Target, a four-helix bundle copper-binding protein from Bacteroidota: MNQTHQHDNSQNKDLLSILAQCADECDTCFDACLDNERTDALTKAIRLCRDCAKICRVTASFVASNSEVAKQVVSLCADICKKCAEVCSQDTDIEKETMHCAKICRDCEEACRSYK

Starting binder, a 125-residue nanobody: EVQLQASGGGFVQPGGSLRLSCAASGYEVDMDANGWFRQAPGKEREFVSAISGGRIGRTYYADSVKGRFTISRDNSKNTVYLQMNSLRAEDTATYYCAPARYLAGTRNEEEYLYWGQGTQVTVSS

Computed backbone of the complex, before any changes:
Amino acid sequence: MNQTHQHDNSQNKDLLSILAQCADECDTCFDACLDNERTDALTKAIRLCRDCAKICRVTASFVASNSEVAKQVVSLCADICKKCAEVCSQDTDIEKETMHCAKICRDCEEACRSYK
Amino acid sequence: EVQLQASGGGFVQPGGSLRLSCAASGYEVDMDANGWFRQAPGKEREFVSAISGGRIGRTYYADSVKGRFTISRDNSKNTVYLQMNSLRAEDTATYYCAPARYLAGTRNEEEYLYWGQGTQVTVSS
């Protein structure tokens, strides 16, 4: 009888897609915050978007390679996405970019927390 | 209340084209991924195409439709489209659109919610 409890390639593809889009949306939000008239007031969002984009891309690499430490990296990614989503939810001056960023970061946290 | 209205189906000869529309209400099409699925008589519903939310909508296609179908989104009309070219008999099905749970697109049907009524596409001589 064949064992079927290997990692589901379909679930990994979904996580990889979420990580990729989260990184891109965070870079978009990062850039939008720098263009804002009150960019000095958005320093925390700028730094968290930068960090979130980096960790999402690194995490995708560990997940795609089926690394023995992927679960640990995914857990850190979830924590960073949570913080980024919270800060992006508080910004009122860049409504669309921060709304997209907050949404994808919450999606990414949820998906990372569900990683087997 | 989230509602999706799929339309644009019809009867077409092989090689022909159709454009399906999915008008959404109760949510903004750029805040979630949106997908098209199809179901032929006697078959399971299958993934056709998806477009991610966000500023740049990433697109996803089933292998059987790549190069022939194009998904797009018009945020100002809150509508998702599926342009179907080079239609074949095997494309005959009821086509459904639905929003996903996530902003990122997915082929996984389980992540799609709020299924509306489908629109029939029939490709025959």
């Amino acid at each position: 009888m064949n064992q079927t409890h290997q990692h589901d390639n379909s679930q990994n593809k979904d996580l990889l897609s979420i990580l990729a889009q989260c990184a891109d949306e965070c870079d978009t939000c990062f850039d939008a915050c720098l263009d804002n008239e009150r960019t000095d007031a958005l320093t925390k969002a700028i730094r968290l978007c930068r960090d979130c984009a980096k960790i999402c891309r690194v995490t995708a690499s560990f997940v795609a390679s089926n690394s023995e430490v992927a679960k640990q990296v995914v857990s850190l990614c979830a924590d960073i996405c949570k913080k980024c989503a919270e800060v992006c939810s508080q910004d009122t001056d860049i409504e669309k970019e921060t709304m997209h960023c907050a949404k994808i970061c919450r999606d990414c946290e949820e998906a990372c927390r569900s990683y087997k | 209340e989230v509602q999706l209205q799929a339309s644009g189906g019809g009867f077409v000869q092989p090689g022909g084209s159709l454009r399906l529309s999915c008008a959404a209400s109760g949510y903004e099409v750029d805040m979630d991924a949106n997908g098209w699925f199809r179901q032929a008589p006697g078959k399971e519903r299958e993934f056709v195409s998806a477009i991610s939310g966000g500023r740049i909508g990433r697109t996803y296609y089933a292998d059987s439709v790549k190069g022939r179908f194009t998904i797009s989104r018009d945020n100002s009309k809150n509508t998702v489209y599926l342009q179907m070219n080079s239609l074949r008999a095997e494309d005959t099905a009821t086509y459904y659109c639905a929003p996903a749970r996530y902003l990122a697109g997915t082929r996984n049907e389980e992540e799609y919610l709020y299924w509306g009524q489908g629109t029939q596409v029939t490709v025959s001589s």

The site was a helical surface spanning target residues Ser10 to Glu25 and Lys96 to Glu110, and all three of the nanobody's binding loops (CDR1, CDR2 and CDR3) reached it. Numbering is sequential along each chain and follows no antibody scheme. All structures and binding outcomes here were computed, not measured. Each mutant was made from, and compared with, the best design so far.

## Mutant 1: Arg55 and Arg101

Binder Arg55 to Met (CDR2) was paired with Arg101 to Lys (CDR3). Arg55 had packed against target Thr28, and the two arginines had made backbone hydrogen bonds to target Glu25 and Lys103, respectively. Predicted binding was essentially unchanged, so the starting design stayed. Met55 added contacts with target Glu97 and His100, and Lys101 formed a salt bridge with target Glu110. The substitutions could have been individually neutral or mutually offsetting.

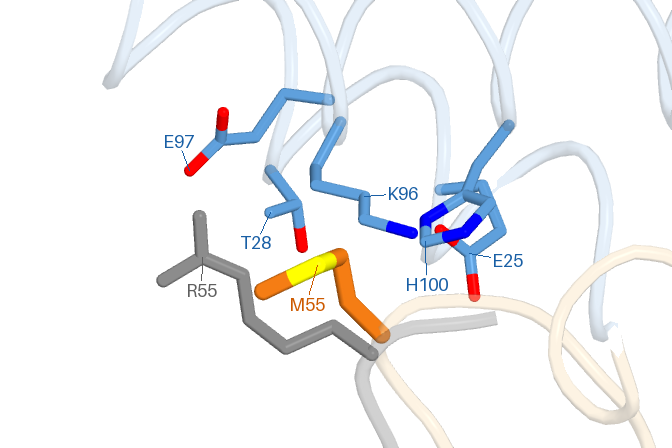
Arg55 to Met near target Glu25, Thr28, Glu97 and His100, with the old side chain gray, the new one orange and target residues blue. These views use one predicted model apiece and draw its polar contacts as dashes; only those that persist from model to model count as bonds in the text.

## Mutant 2: Ser52 and Leu103

This mutant combined Ser52 to Thr (CDR2) with Leu103 to Ile (CDR3). Ser52 had hydrogen-bonded to target Gln21, while Leu103 had nestled among target Gln21, His100, Lys103 and Ile104. The pair ranked far lower, and no reliable complex was modelled. Both substitutions introduced branching next to the backbone, which a close fit might not tolerate, but their effects could not be separated here.

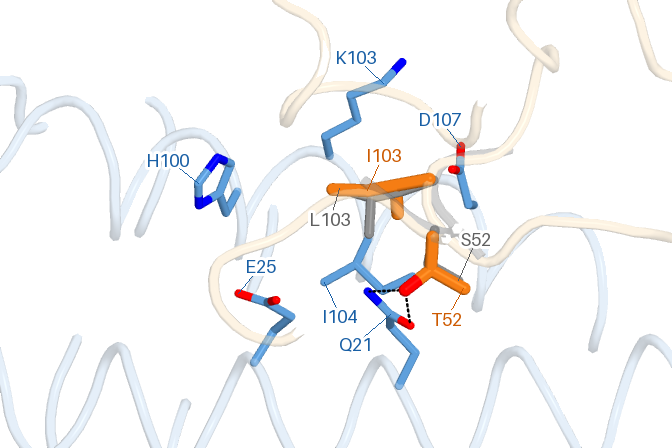
Ser52 to Thr and Leu103 to Ile, with target Gln21, His100, Lys103 and Ile104.

## Mutant 3: Arg101

Arg101 to Lys was tested alone, at the position whose backbone bonded to target Lys103. It was predicted to impair binding. That bond survived, but the Glu110 salt bridge of mutant 1 did not appear, and binder Gly105 and Thr106 lost hydrogen bonds to target Ser17 and Asp14. Arginine may have supported the shape of CDR3 in a way that charge alone could not.

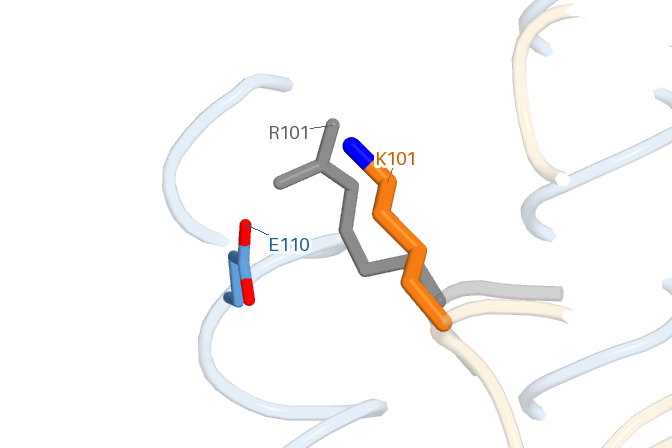
Arg101 to Lys beside target Glu110.

## Mutant 4: Met31 and Arg107

Met31 to Gln (CDR1) accompanied Arg107 to His (CDR3). Met31 had rested on target Met99 and His100, whereas Arg107 had only grazed target Asp14. Predicted binding was reduced. Gln31 merely brushed target Lys103, His107 made no lasting contact, and binder Glu28 and Asp30 lost their salt bridges to target Lys96. Binder Asp32 also came close to the like-charged target Asp107. Loss of methionine's nonpolar packing may have loosened CDR1, although neither substitution was isolated.

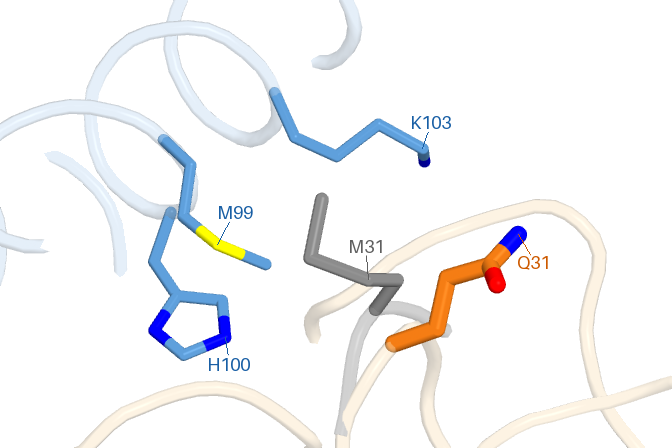
Met31 to Gln with target Met99, His100 and Lys103.

## Mutant 5: Gly54

Gly54 to Asn added a side chain where CDR2 had lightly touched target Gln21, Glu25 and His100. The substitution was computed to be strongly unfavorable, and the binder could not be placed with confidence. There may have been no room for a side chain, or the loop may have needed backbone angles that glycine adopts most easily.

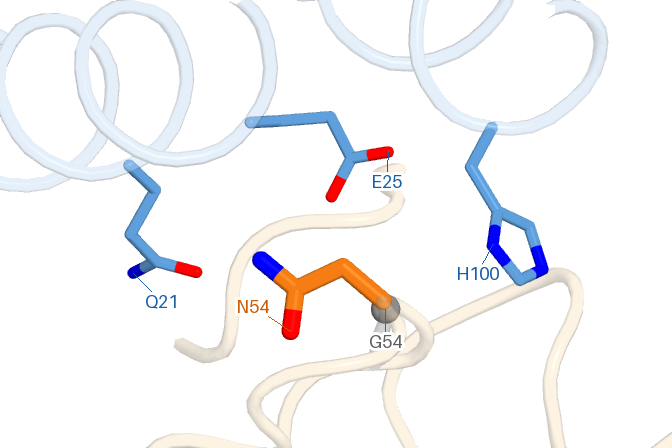
Gly54 to Asn among target Gln21, Glu25 and His100.

## Mutant 6: Ser52

Ser52 to Thr, now alone, added a methyl group to a hydrogen-bonding partner of target Gln21. The mutant ranked far lower. Thr52 packed against Gln21 without the bond, while binder Leu103 and Ala104 lost contact with Gln21, and Tyr102 with target Ile18. The methyl probably disturbed a closely fitted cluster. This substitution could account for the drop in mutant 2, leaving the effect of Leu103 to Ile unknown.

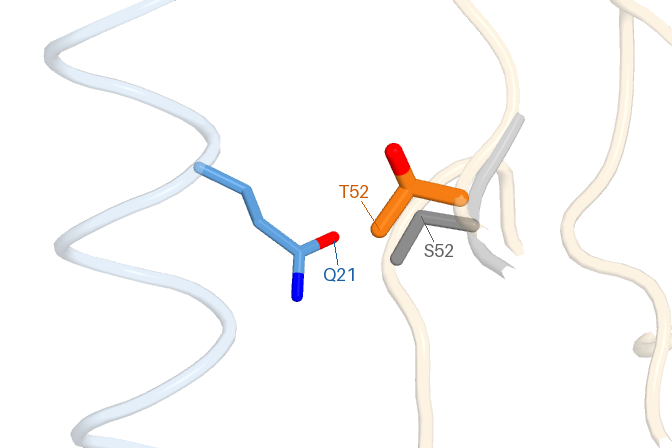
Ser52 to Thr beside target Gln21.

## Mutant 7: Ala104

Ala104 to Glu replaced a small CDR3 residue that had sat against target Ile18 and Gln21. Predicted binding was greatly reduced. Glu104 kept both contacts and reached target Ser17, but binder Ser52 and framework Tyr60 lost hydrogen bonds to target Gln21 and Ser17, and binder Leu103 left target His100. A larger, charged group probably displaced its neighbors in this tight, partly nonpolar space.

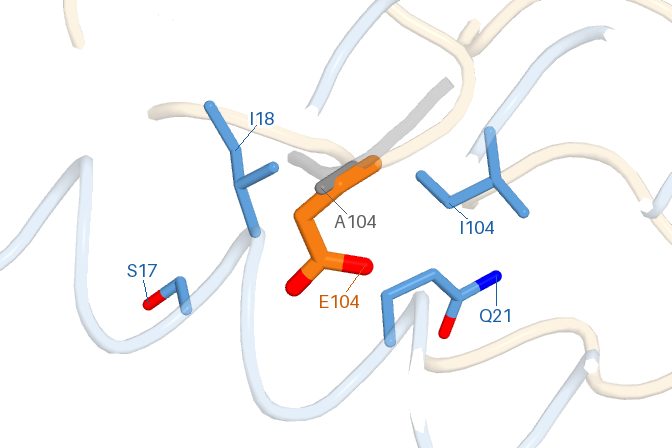
Ala104 to Glu with target Ser17, Ile18, Gln21 and Ile104.

## Mutant 8: Arg55

Arg55 to Met was made by itself, at the residue that had contacted target Glu25 and Thr28. It was predicted to improve binding and was carried forward. Met55 kept both contacts and also packed against target Glu97 and His100, although binder Gly105 lost its bond to target Ser17. The flexible, nonpolar side chain apparently fitted better between the helices. In mutant 1, Arg101 to Lys had probably masked this benefit.

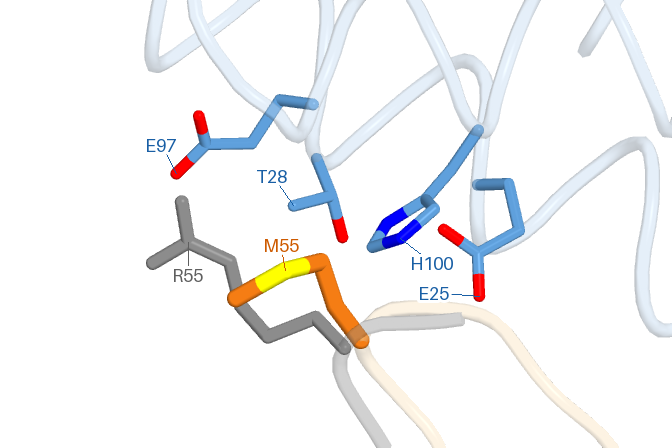
Arg55 to Met with target Glu25, Thr28, Glu97 and His100.

## Mutant 9: Asp32

In the Met55 design, Asp32 to Leu replaced a CDR1 residue that had formed a salt bridge with target Lys103. The mutant ranked higher and became the best design so far. Leu32 only skimmed Lys103, and binder Tyr102 lost contact with target Glu110, so the contacts did not explain the gain. Possibly the salt bridge had not repaid the cost of holding an acid away from water and near target Asp107.

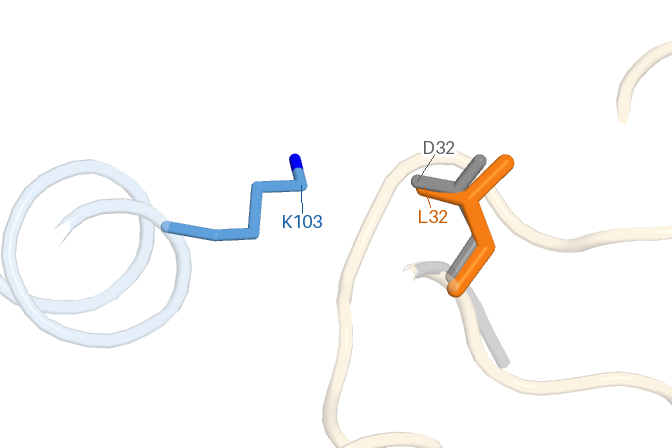
Asp32 to Leu beside target Lys103.

## Mutant 10: Gly54

Gly54 to Arg put a long, positive side chain where the binder had just brushed target Glu25 and His100. It was predicted to impair binding severely, and no dependable pose emerged. Nearby acidic target residues did not compensate, again suggesting a limit of space or backbone geometry.

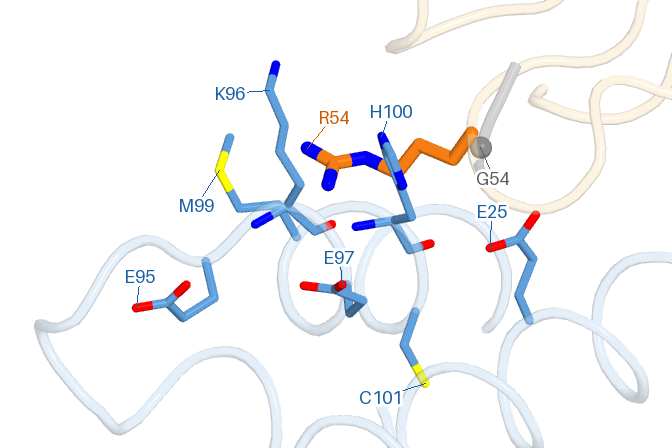
Gly54 to Arg laid onto the earlier design's pose, near target Glu25, Glu97 and His100.

## Mutant 11: Gly54 and Thr106

Gly54 to Leu was combined with Thr106 to Arg (CDR3). Gly54 had lain at the edge of target Glu25 and His100, and Thr106 had hydrogen-bonded to target Asp14. The combination was computed to be highly unfavorable, with no credible binding arrangement. This fitted a need for glycine at position 54, though Arg106 may also have contributed.

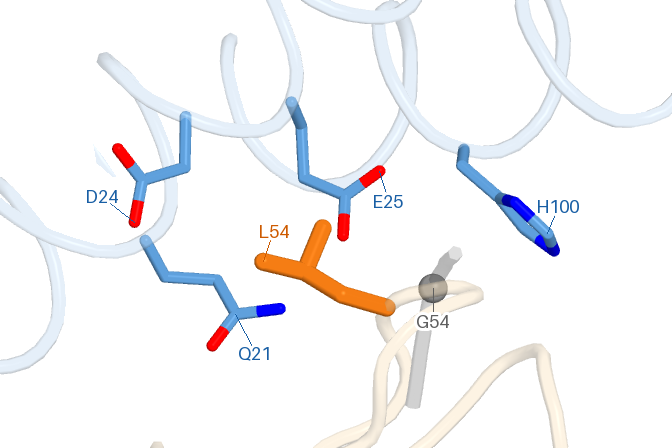
Gly54 to Leu laid onto the earlier design's pose, with target Gln21, Asp24, Glu25 and His100.

## Mutant 12: Leu32 and Gly105

Leu32 to Tyr (CDR1) and Gly105 to Ile (CDR3) altered residues that had made only marginal contact with target Lys103 and Ser17, respectively. Predicted binding was improved, and both were kept. Tyr32 packed against Lys103, the Ile105 backbone bonded to Ser17, and binder Glu28 formed a salt bridge with target Lys96, while Met55 lost contact with target Glu25 and Thr28. An aromatic ring can lie along a lysine's hydrocarbon chain, and isoleucine may have steadied CDR3, but neither could be credited alone.

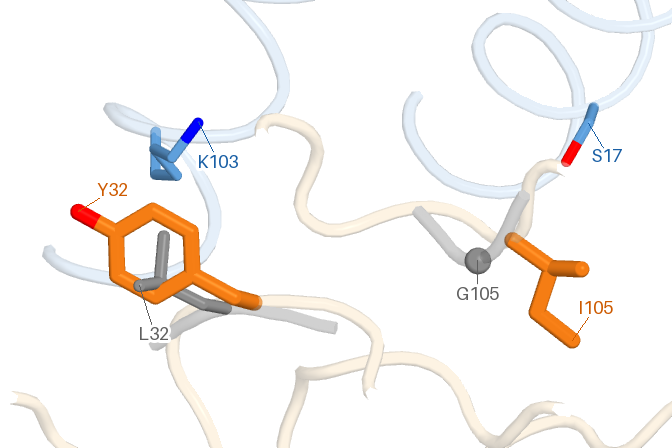
Leu32 to Tyr and Gly105 to Ile, with target Lys103 and Ser17.

## Mutant 13: Tyr102

Tyr102 to Val shortened a CDR3 residue that had spanned target Ile18 and Asp107. The mutant ranked lower. Val102 still touched Asp107 but no longer reached Ile18, suggesting that the ring had provided useful cover for this nonpolar residue.

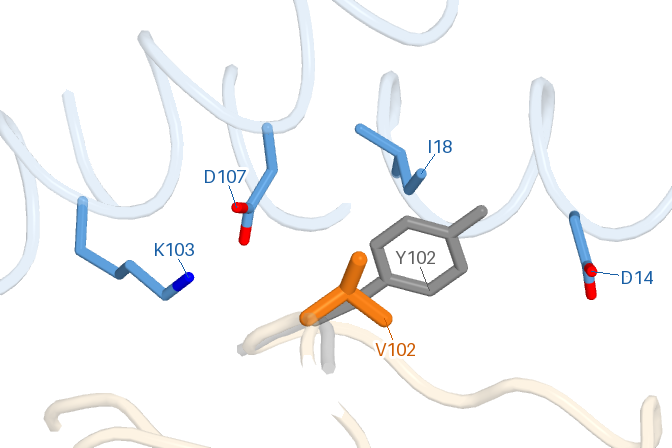
Tyr102 to Val with target Asp14, Ile18, Lys103 and Asp107.

## Mutant 14: Met31 and Thr106

Met31 to Gln was paired with Thr106 to Lys. Met31 had packed against target Met99 and Lys103, and Thr106 had bonded to target Asp14. Predicted binding fell sharply. Gln31 only grazed Lys103, and Lys106 brushed target Ile18 without pairing with Asp14. Binder Tyr32 and Arg101 also lost their contacts with target Lys103, and Arg101 its salt bridge with target Glu110. Either substitution could have unsettled the interface.

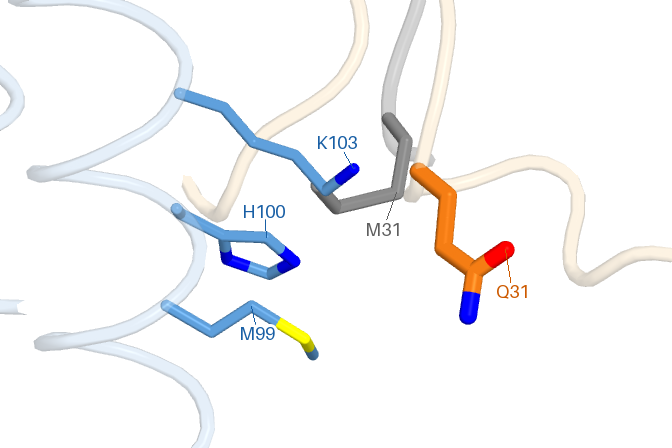
Met31 to Gln near target Met99, His100 and Lys103.

## Mutant 15: Ile105

Ile105 to Met changed the residue whose backbone bonded to target Ser17. The mutant ranked about the same, and Ile105 was retained. Met105 preserved the bond, which plausibly depended little on which nonpolar side chain was attached.

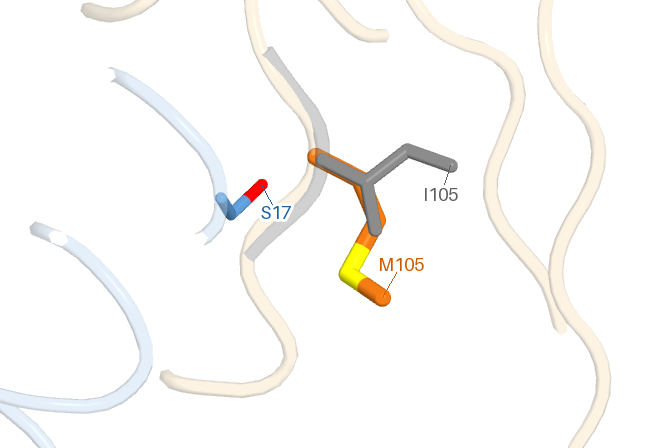
Ile105 to Met beside target Ser17.

## Mutant 16: Asn108

Asn108 to Phe replaced a CDR3 residue that had hydrogen-bonded to target Asp14. Predicted binding was about unchanged, so Asn108 stayed. Phe108 lay against target Lys13 and Asp14, while binder Glu28 lost its salt bridge with target Lys96. The new packing may have roughly balanced the lost polar contacts.

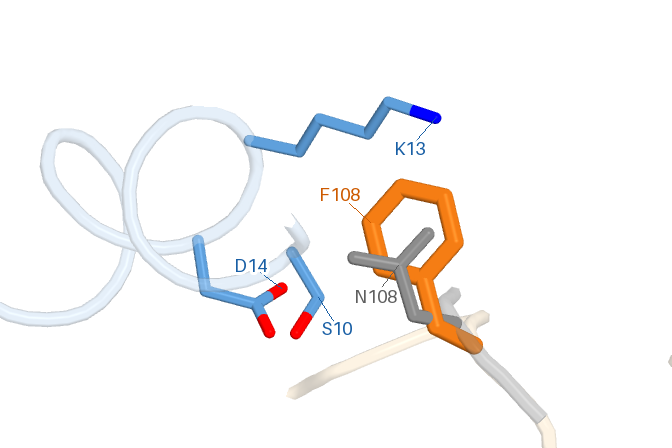
Asn108 to Phe with target Ser10, Lys13 and Asp14.

## Final design and preferences of the target

The best design overall was mutant 12, which differed from the start by Asp32 to Tyr, Arg55 to Met and Gly105 to Ile. It ranked far higher than the starting nanobody, and its interface was predicted with confidence.

Final sequence: EVQLQASGGGFVQPGGSLRLSCAASGYEVDMYANGWFRQAPGKEREFVSAISGGMIGRTYYADSVKGRFTISRDNSKNTVYLQMNSLRAEDTATYYCAPARYLAITRNEEEYLYWGQGTQVTVSS

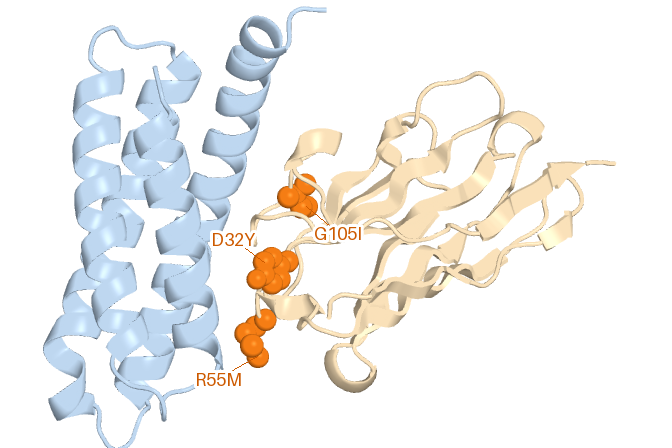
The final complex, with the target pale blue, the binder pale orange and the side chains that differ from the start as orange spheres.

The predictions favored small binder residues around target Gln21: Ser52 for its hydrogen bond, Gly54 with no side chain, and Ala104 against target Ile18. Around this center they favored uncharged packing, with Met55 on target Glu97 and His100, Tyr102 reaching Ile18, and Leu or Tyr rather than Asp at position 32, beside target Lys103. Arginine was preferred to lysine at position 101.

Binder Leu103, Met31 and Thr106 also carried the modelled interface, through central packing, contact with target Met99 and a bond to target Asp14, respectively, though none was varied alone. Salt bridges from binder Glu28 and Asp30 to target Lys96, and from Arg58 to target Asp24, persisted in the final design. Positions 105 and 108 tolerated the alternatives tried.

The predictions argued against adding bulk at positions 52, 54 and 104 or shrinking Tyr102. They gave no support to introducing a charge simply because an opposite one lay nearby on the target.